Mutating a minibinder against a COQ10 START domain protein

The target was a coenzyme Q-binding COQ10 START domain-containing protein from Alphaproteobacteria, or possibly one domain of it. Its site combined a helical surface with neighboring strands and loops rich in aromatic and aliphatic side chains.

Target sequence: MKKSQRSEIVLHSAKKLFDIVIDIERYPEYIPWCKRIIINDRKKNEIFADMYVQYKFIIVHKFGSHVIFNKEKLTIQTNYIQGPLKDLKTKWKFQEINKKRSQIIFDVNFEFKNYFHQKLADTFYPLIENKMINSFKARADSILD

Starting minibinder, 71 residues: NLTPEQKKDIKLIAELQRRFKKVREKYKGKLSEKEIDNKVTKLIMDYYEKNKPELFRGGEFQFMAPYPDNQ

The two are predicted to dock like this:
């Protein structure tokens, strides 16, 4: 099992960054690997959703997720329900420095079924983390300006 | 004891790691980290397609794919 944690300063308010990340229905607009989001159930502080991923018109893969969030603490945790991986857990935390600057803390726990992939986890985790963080930063820069 | 397939996989993994290090060293200071990450991702995806075509279609690494930058 491989864990990765990244902390980064971003020039936007923590609440607005949280709002972008929790608005998962918009992911297909700006996250390159996300083709479609289907919300299966929505509760006060929880979302059950499927994310559909496709590369090069190859078979679409479904990733089922259970999202737990806290609007007061500005945290979002995603637990894995089903999909091609063995497991995936992510956690976001947004901490306001001032009205124009925030610290983002992102944790990912990524577990592969396949032995070959698991041995390359050190290579995969930084690449996955960079793509996720950069996609959200670019979206925030685009719409929050 | 490792299976014959696992022994083959270990050799492929070691070769990928050597190529990854060479790409990073070759382009350090010459390309952005994003550009280097894209080159490494393509190297990995090309290797999967050639050496592990069944796994290439399996979905575990689709988050890694060398998608174009945000449009």
């Amino acid at each position: 099992m491989k864990k990765s944690q990244r902390s980064e300063i971003v020039l936007h308010s923590a609440k607005k960054l949280f709002d972008i990340v929790i608005d998962i229905e918009r992911y297909p607009e700006y996250i390159p690997w996300c083709k479609r989001i289907i919300i299966n159930d929505r509760k006060k502080n929880e979302i059950f959703a499927d994310m559909y991923v496709q590369y090069k018109f190859i078979i679409v893969h479904k990733f089922g997720s259970h999202v737990i969030f806290n609007k007061e603490k500005l945290t979002i945790q995603t637990n894995y329900i089903q999909g091609p991986l063995k497991d995936l857990k992510t956690k976001w935390k947004f901490q306001e420095i001032n009205k124009k600057r925030s610290q983002i803390i992102f944790d990912v726990n990524f577990e592969f079924k396949n032995y070959f992939h698991q041995k390359l986890a050190d290579t995969f985790y930084p690449l996955i983390e960079n793509k996720m963080i950069n996609s959200f930063k670019a979206r925030a820069d685009s719409i929050l300006d | 004891n490792l299976t014959p397939e696992q022994k083959k996989d270990i050799k492929l993994i070691a070769e990928l790691q050597r190529r990854f290090k060479k790409v990073r060293e070759k382009y350090k200071g010459k390309l952005s980290e994003k550009e280097i990450d894209n080159k490494v991702t393509k190297l990995i995806m090309d290797y999967y397609e050639k050496n592990k075509p069944e796994l290439f279609r399996g979905g575990e690494f689709q988050f890694m794919a060398p998608y174009p930058d945000n449009q």

All structures and binding outcomes described here were computed by a structure prediction model, and none was measured. Each step mutated the current lead, the best design up to that point, and was compared with it.

1. The first step was Y48W+F61R+N70T. Y48, in binder helix 2, lay against target F116, H117 and L120. In the binder's C-terminal loop, F61 touched target H117 and N70 grazed target P32 and A138. The variant came out behind in the prediction and was dropped. It could not be placed reliably on the target, and no single mutation could be blamed.

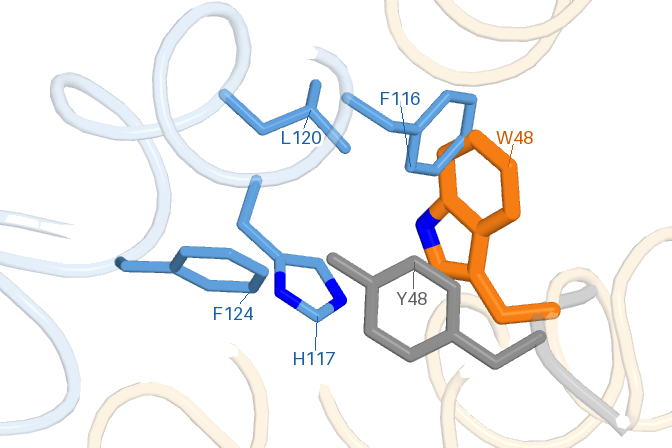
Y48W beside target F116, H117, L120 and F124, with the old side chain gray, the new one orange and target residues blue. Only one of the repeated predictions is pictured each time, with dashes for its possible hydrogen bonds; a bond that most other predictions lack is treated as absent in the text.

2. Y48N changed only the tyrosine resting on target F116, H117 and L120. By the model, this design was less likely to bind, and the lead stood. Its placement was uncertain, but small, polar asparagine probably could not cover this largely nonpolar patch.

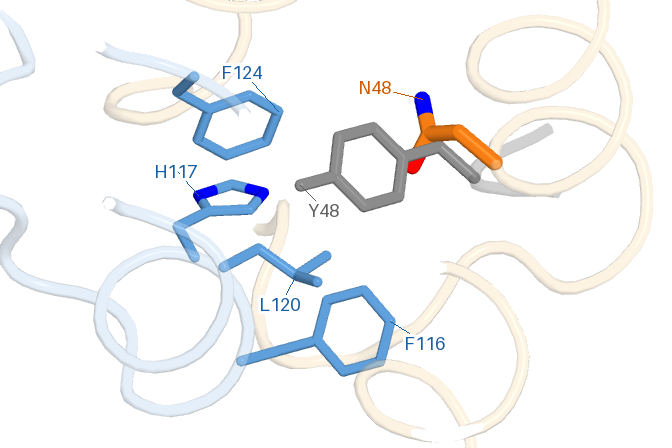
Y48N beside target F116, H117, L120 and F124.

3. G58K replaced a helix 3 glycine that brushed target H61 and P84. The mutation was computed to be strongly favorable and was carried forward. K58 itself made no lasting contact, but the binder shifted: Q17 hydrogen-bonded to target T123, T41 met target F124, and E60 left target L85 and F112. The benefit may have been indirect, with lysine steadying the helix better than flexible glycine.

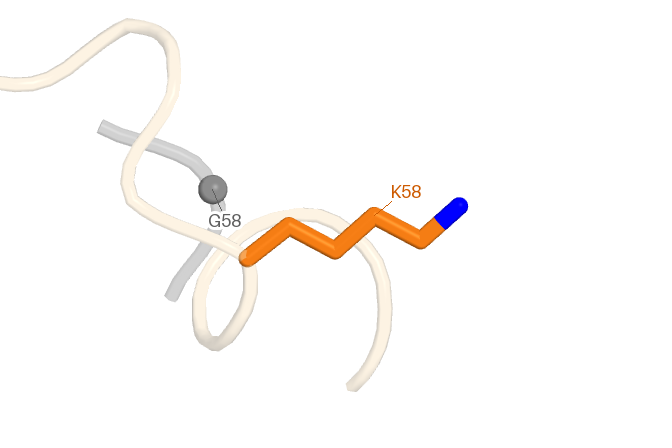
G58K, with no target residue near enough to be drawn.

4. I10D+F20V altered helix 1, where I10 touched target Y115 and F20 touched target T123. This better predicted binder became the current lead. D10 stayed against target Y115, hydrogen-bonded to it and formed a salt bridge with target K119. The binder shifted, settling V20, L16 and Q17 on target F124. Charge pairing, a closer fit of the smaller valine, or both could explain the gain.

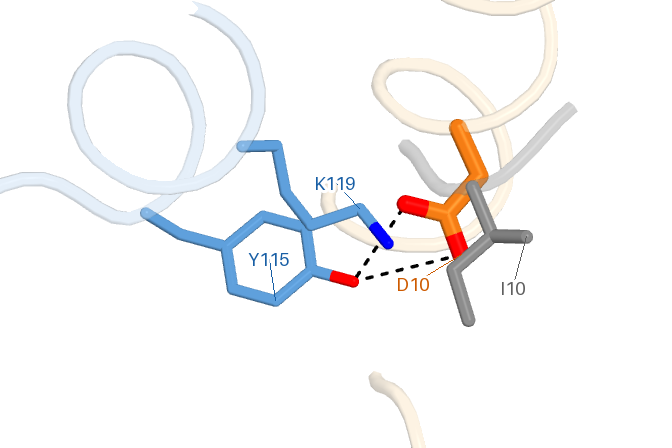
I10D with target Y115 and K119.

5. In R24E+K58T, the helix 1 arginine had grazed target L127, while the lysine's backbone by now hydrogen-bonded to target H61. The prediction was essentially level, so neither mutation was kept. E24 found no stable partner, and T58 preserved the backbone bond, which apparently did not require lysine.

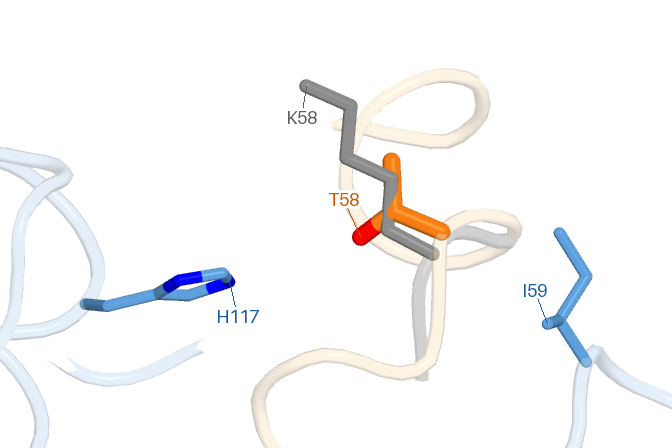
K58T near target I59 and H117.

6. D9V+D10S removed adjacent acids from helix 1. D9 had rested on target Y115 and F116, and D10 had bonded to target Y115 and K119. The variant came out far behind in the prediction and was discarded. No dependable complex emerged. Serine cannot form the salt bridge and valine is a weak helix former, so either mutation may have contributed.

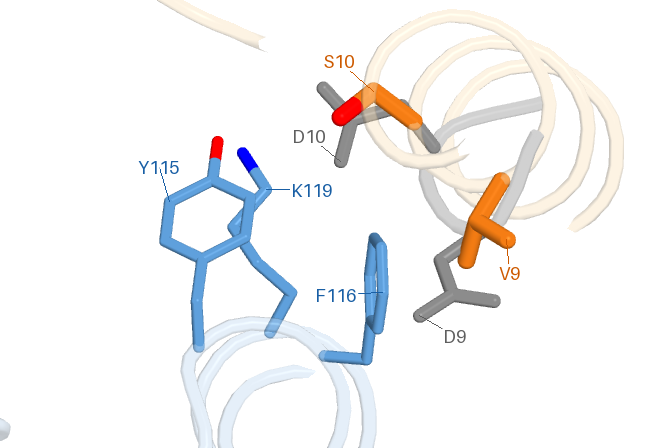
D9V+D10S with target Y115, F116 and K119.

7. E60F+Y67F changed loop residues that touched target H61 and P84 (E60) and target K131 (Y67). The pair was computed to be unfavorable and was not retained. In a shifted complex, F60 lay on target P84 and H117, F67 had no persistent contact, and binder F63 left target W33. Disturbed packing along the loop was a plausible cause.

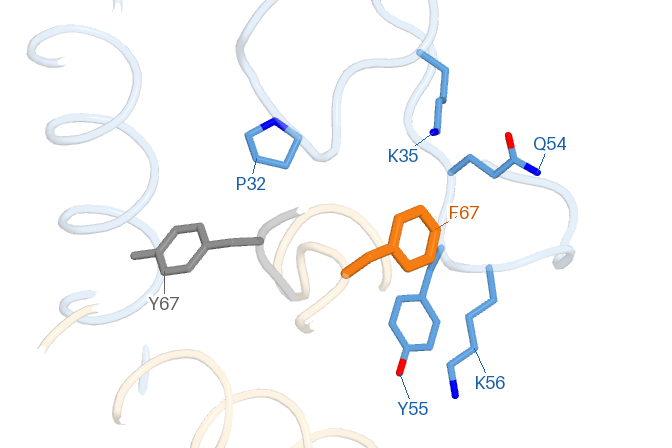
Y67F near target P32, Q54 and Y55.

8. F61Y added a hydroxyl to a loop ring nestled among target F112, H117, L120 and A121. Predicted binding hardly changed, and the lead kept phenylalanine. Y61 had the same neighbors, suggesting that the ring did the work and the hydroxyl was merely tolerated.

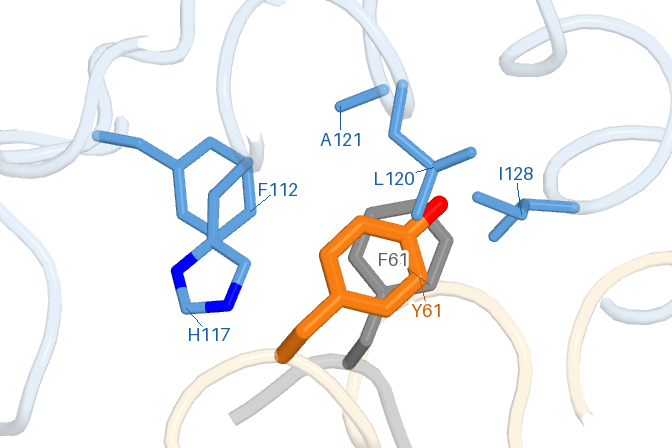
F61Y among target F112, H117, L120 and A121.

9. Q62R+F63G replaced a loop glutamine touching target V53 and Y55 and a phenylalanine touching target W33, F112 and I128. The result, a poorer predicted binder, was set aside. R62 reached target I59, G63 held no contact, and the binder moved, breaking the salt bridge to target K119. Loss of the ring's hydrophobic packing probably mattered, although it was not tested alone.

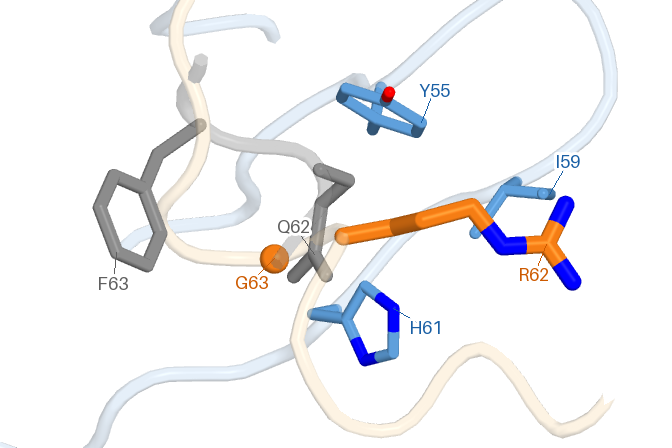
Q62R+F63G near target Y55, I59 and H61.

10. E49D+L55V shortened a helix 2 glutamate that skimmed target K56 and a helix 3 leucine lying on target N114, F116 and H117. By the model, the variant was much less likely to bind, and it was rejected. No reliable arrangement was available to explain why. Both new residues suit helices less well than the old ones, which may have weakened the fold.

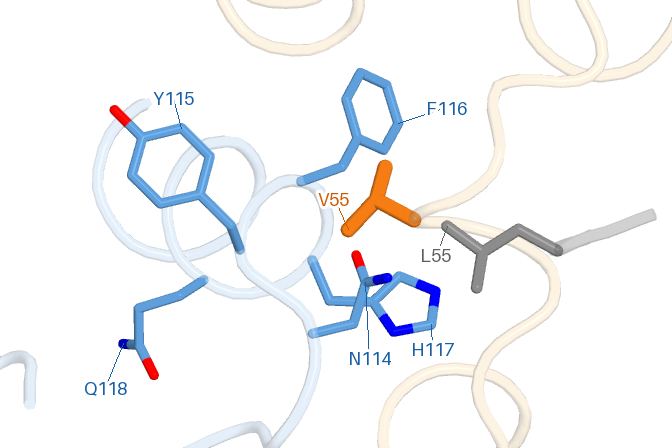
L55V beside target N114, F116 and H117.

11. V40L+F63E changed a helix 2 valine at the fringe of target L127 and the loop ring against target W33, F112 and I128. The design fell behind in the prediction, leaving the lead unchanged. L40 engaged target L127, but E63 only brushed target Y55, and the shifted binder lost its salt bridge to target K119. A carboxylate was probably ill suited to the ring's nonpolar surroundings.

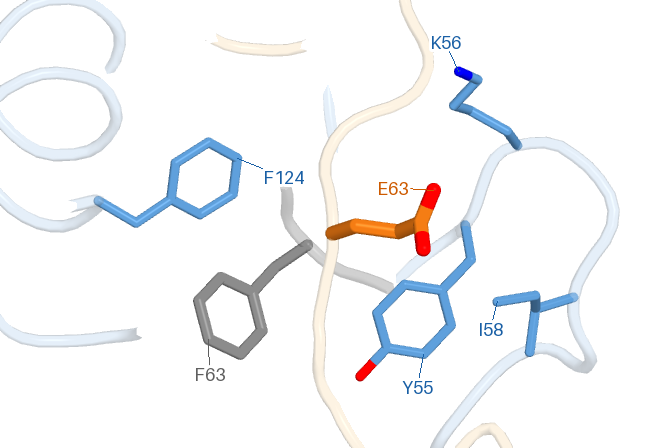
F63E near target Y55, K56, I58 and F124.

12. T41I+Y48F+Y67F removed three hydroxyls. T41, in helix 2, and Y67 had touched target K131, while Y48 had hydrogen-bonded to target H117. The combination was computed to be unfavorable and was dropped. I41 added contact with target L127, and F67 moved to target W33, Q54 and Y55. F48 kept its packing but lost the hydrogen bond, one possible cause of the decline.

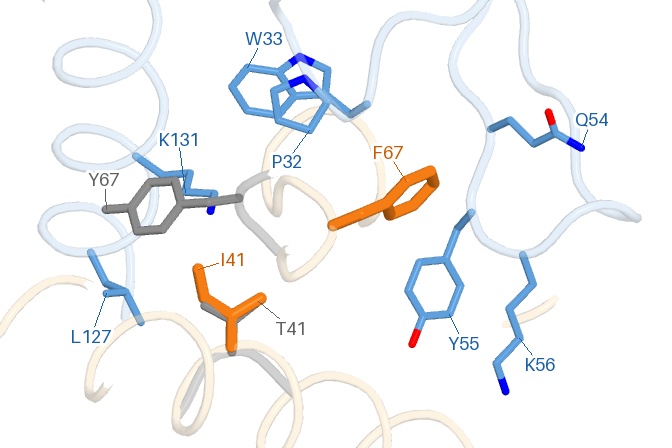
T41I+Y67F with target W33, Y55, L127 and K131.

13. Q6E put a charge on a helix 1 residue lying against target Y115. It came out about even in the prediction and was not adopted. E6 touched the same ring, presumably because glutamate and glutamine have similar shapes.

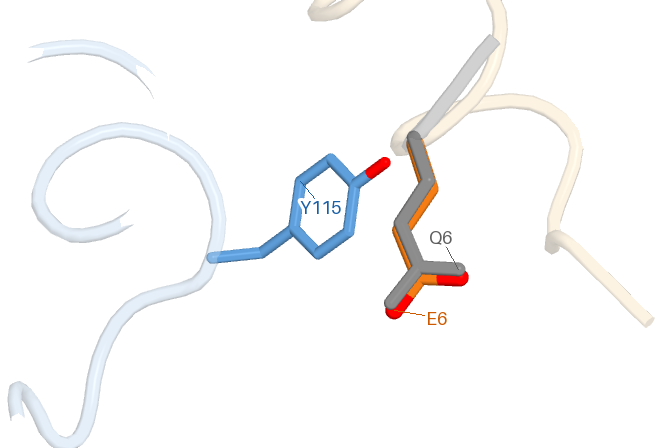
Q6E beside target Y115.

14. L55E+M64F+A65L spanned helix 3 and the loop. L55 had covered target N114, F116 and H117, and M64 had touched target L127 and I128. A65 had met target Y55 and bonded through its backbone to target K131. The variant came out ahead in the prediction and became the current lead. F64 reached a pocket of target F63, L85, L88, F112, I128 and M132, while L65 took over target L127 and I128. E55 made only glancing contact. Fuller hydrophobic burial was the likely reason, though the mutations were not separated.

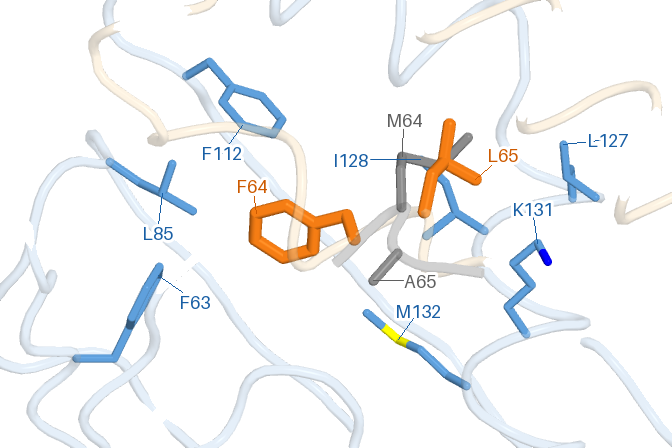
M64F+A65L among target F63, L85, F112, L127, I128 and M132.

15. I13V+F56I trimmed a helix 1 isoleucine set against target F116, K119, L120 and T123, and a helix 3 ring on target Y55. This was a much poorer predicted binder, and the lead stood. V13 no longer reached target T123, and I56 scarcely met target Y55. The smaller side chains probably loosened separate parts of the interface at once.

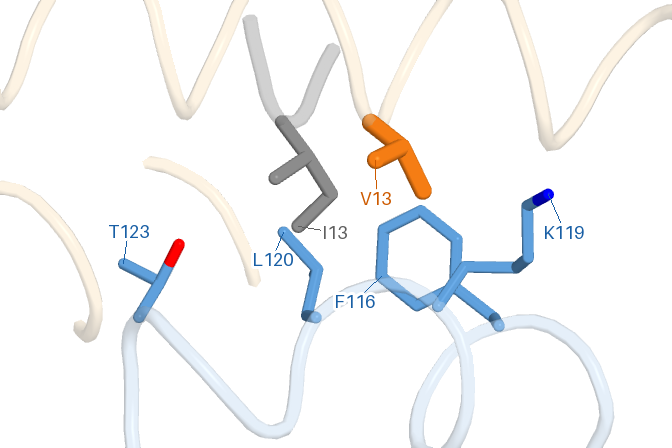
I13V with target F116, K119, L120 and T123.

16. L16R replaced a helix 1 leucine resting on target F124. The mutation was computed to be strongly unfavorable and was discarded. R16 still touched that ring, but binder T41 lost target K131 and binder F56 lost target Y55. A bulky, charged residue in this nonpolar seam may have unsettled the wider interface.

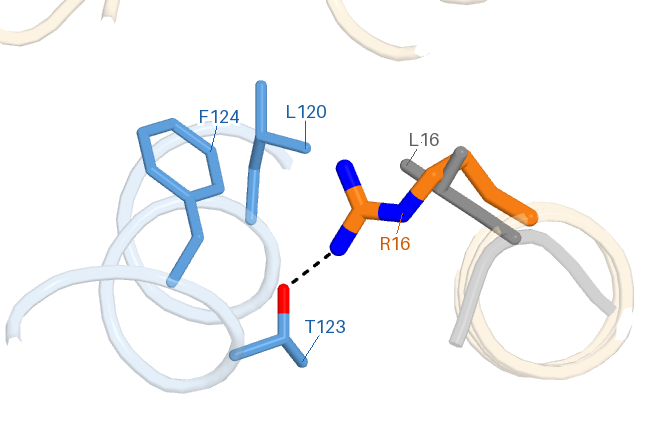
L16R with target L120, T123 and F124.

17. T41A+F64M+N70D changed a threonine now hydrogen-bonded to target K131, the pocket-filling phenylalanine, and a loop asparagine with no regular partner. The model rated this variant less likely to bind, and it was not kept. A41 lost the bond, and D70 remained unengaged. M64 touched only target F110, F112 and I128, and binder L65 left target L127 and I128. Poorer pocket filling and the missing bond may both have counted.

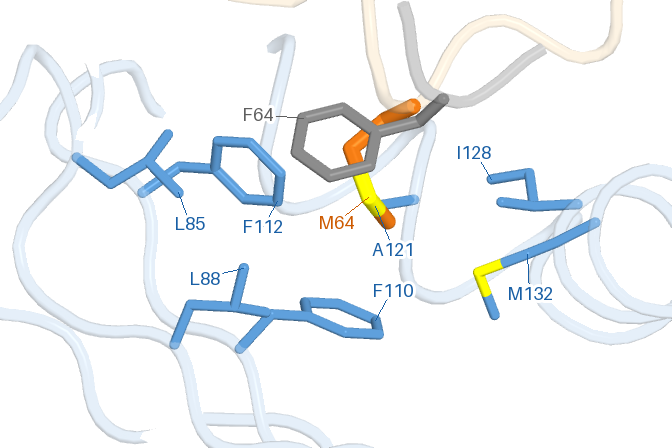
F64M among target L85, L88, F110, F112, I128 and M132.

The best design overall came from step 14 and carried I10D+F20V+L55E+G58K+M64F+A65L. It was a far better predicted binder than the start, with a confidently modelled interface.

Final sequence: NLTPEQKKDDKLIAELQRRVKKVREKYKGKLSEKEIDNKVTKLIMDYYEKNKPEEFRKGEFQFFLPYPDNQ

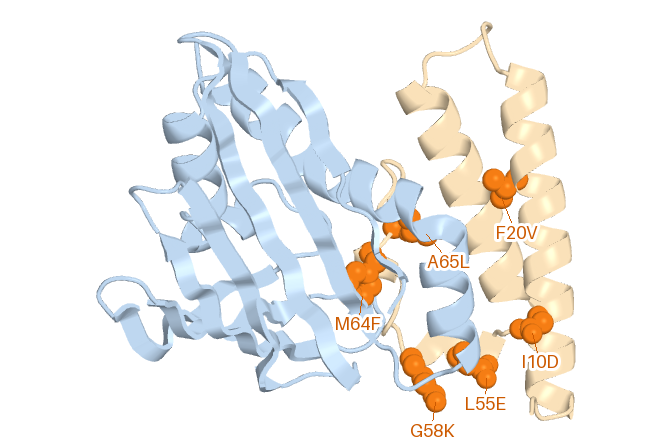
The final complex, with the target pale blue, the binder pale orange and side chains that differ from the start as orange spheres.

Against this target, the predictions favored large hydrophobic residues in the binder's loop: phenylalanine or tyrosine at 61, phenylalanine at 63 and 64, and leucine at 65. Along the target's helical surface, they favored nonpolar binder residues I13, L16 and V20, an acid at 10 facing target Y115 and K119, and tyrosine at 48 against target F116, H117 and L120. Binder T41 and F56 added contacts with target K131 and Y55, while lysine at 58 was preferred to glycine, with threonine apparently serving too. Much of this evidence came from combined mutations. The clearest things to avoid were arginine at 16, asparagine at 48 and glycine at 58. Designs that lost the ring at 63 or 64, or shortened 13 and 56 together, also fared worse in the predictions, as did D9V+D10S and E49D+L55V.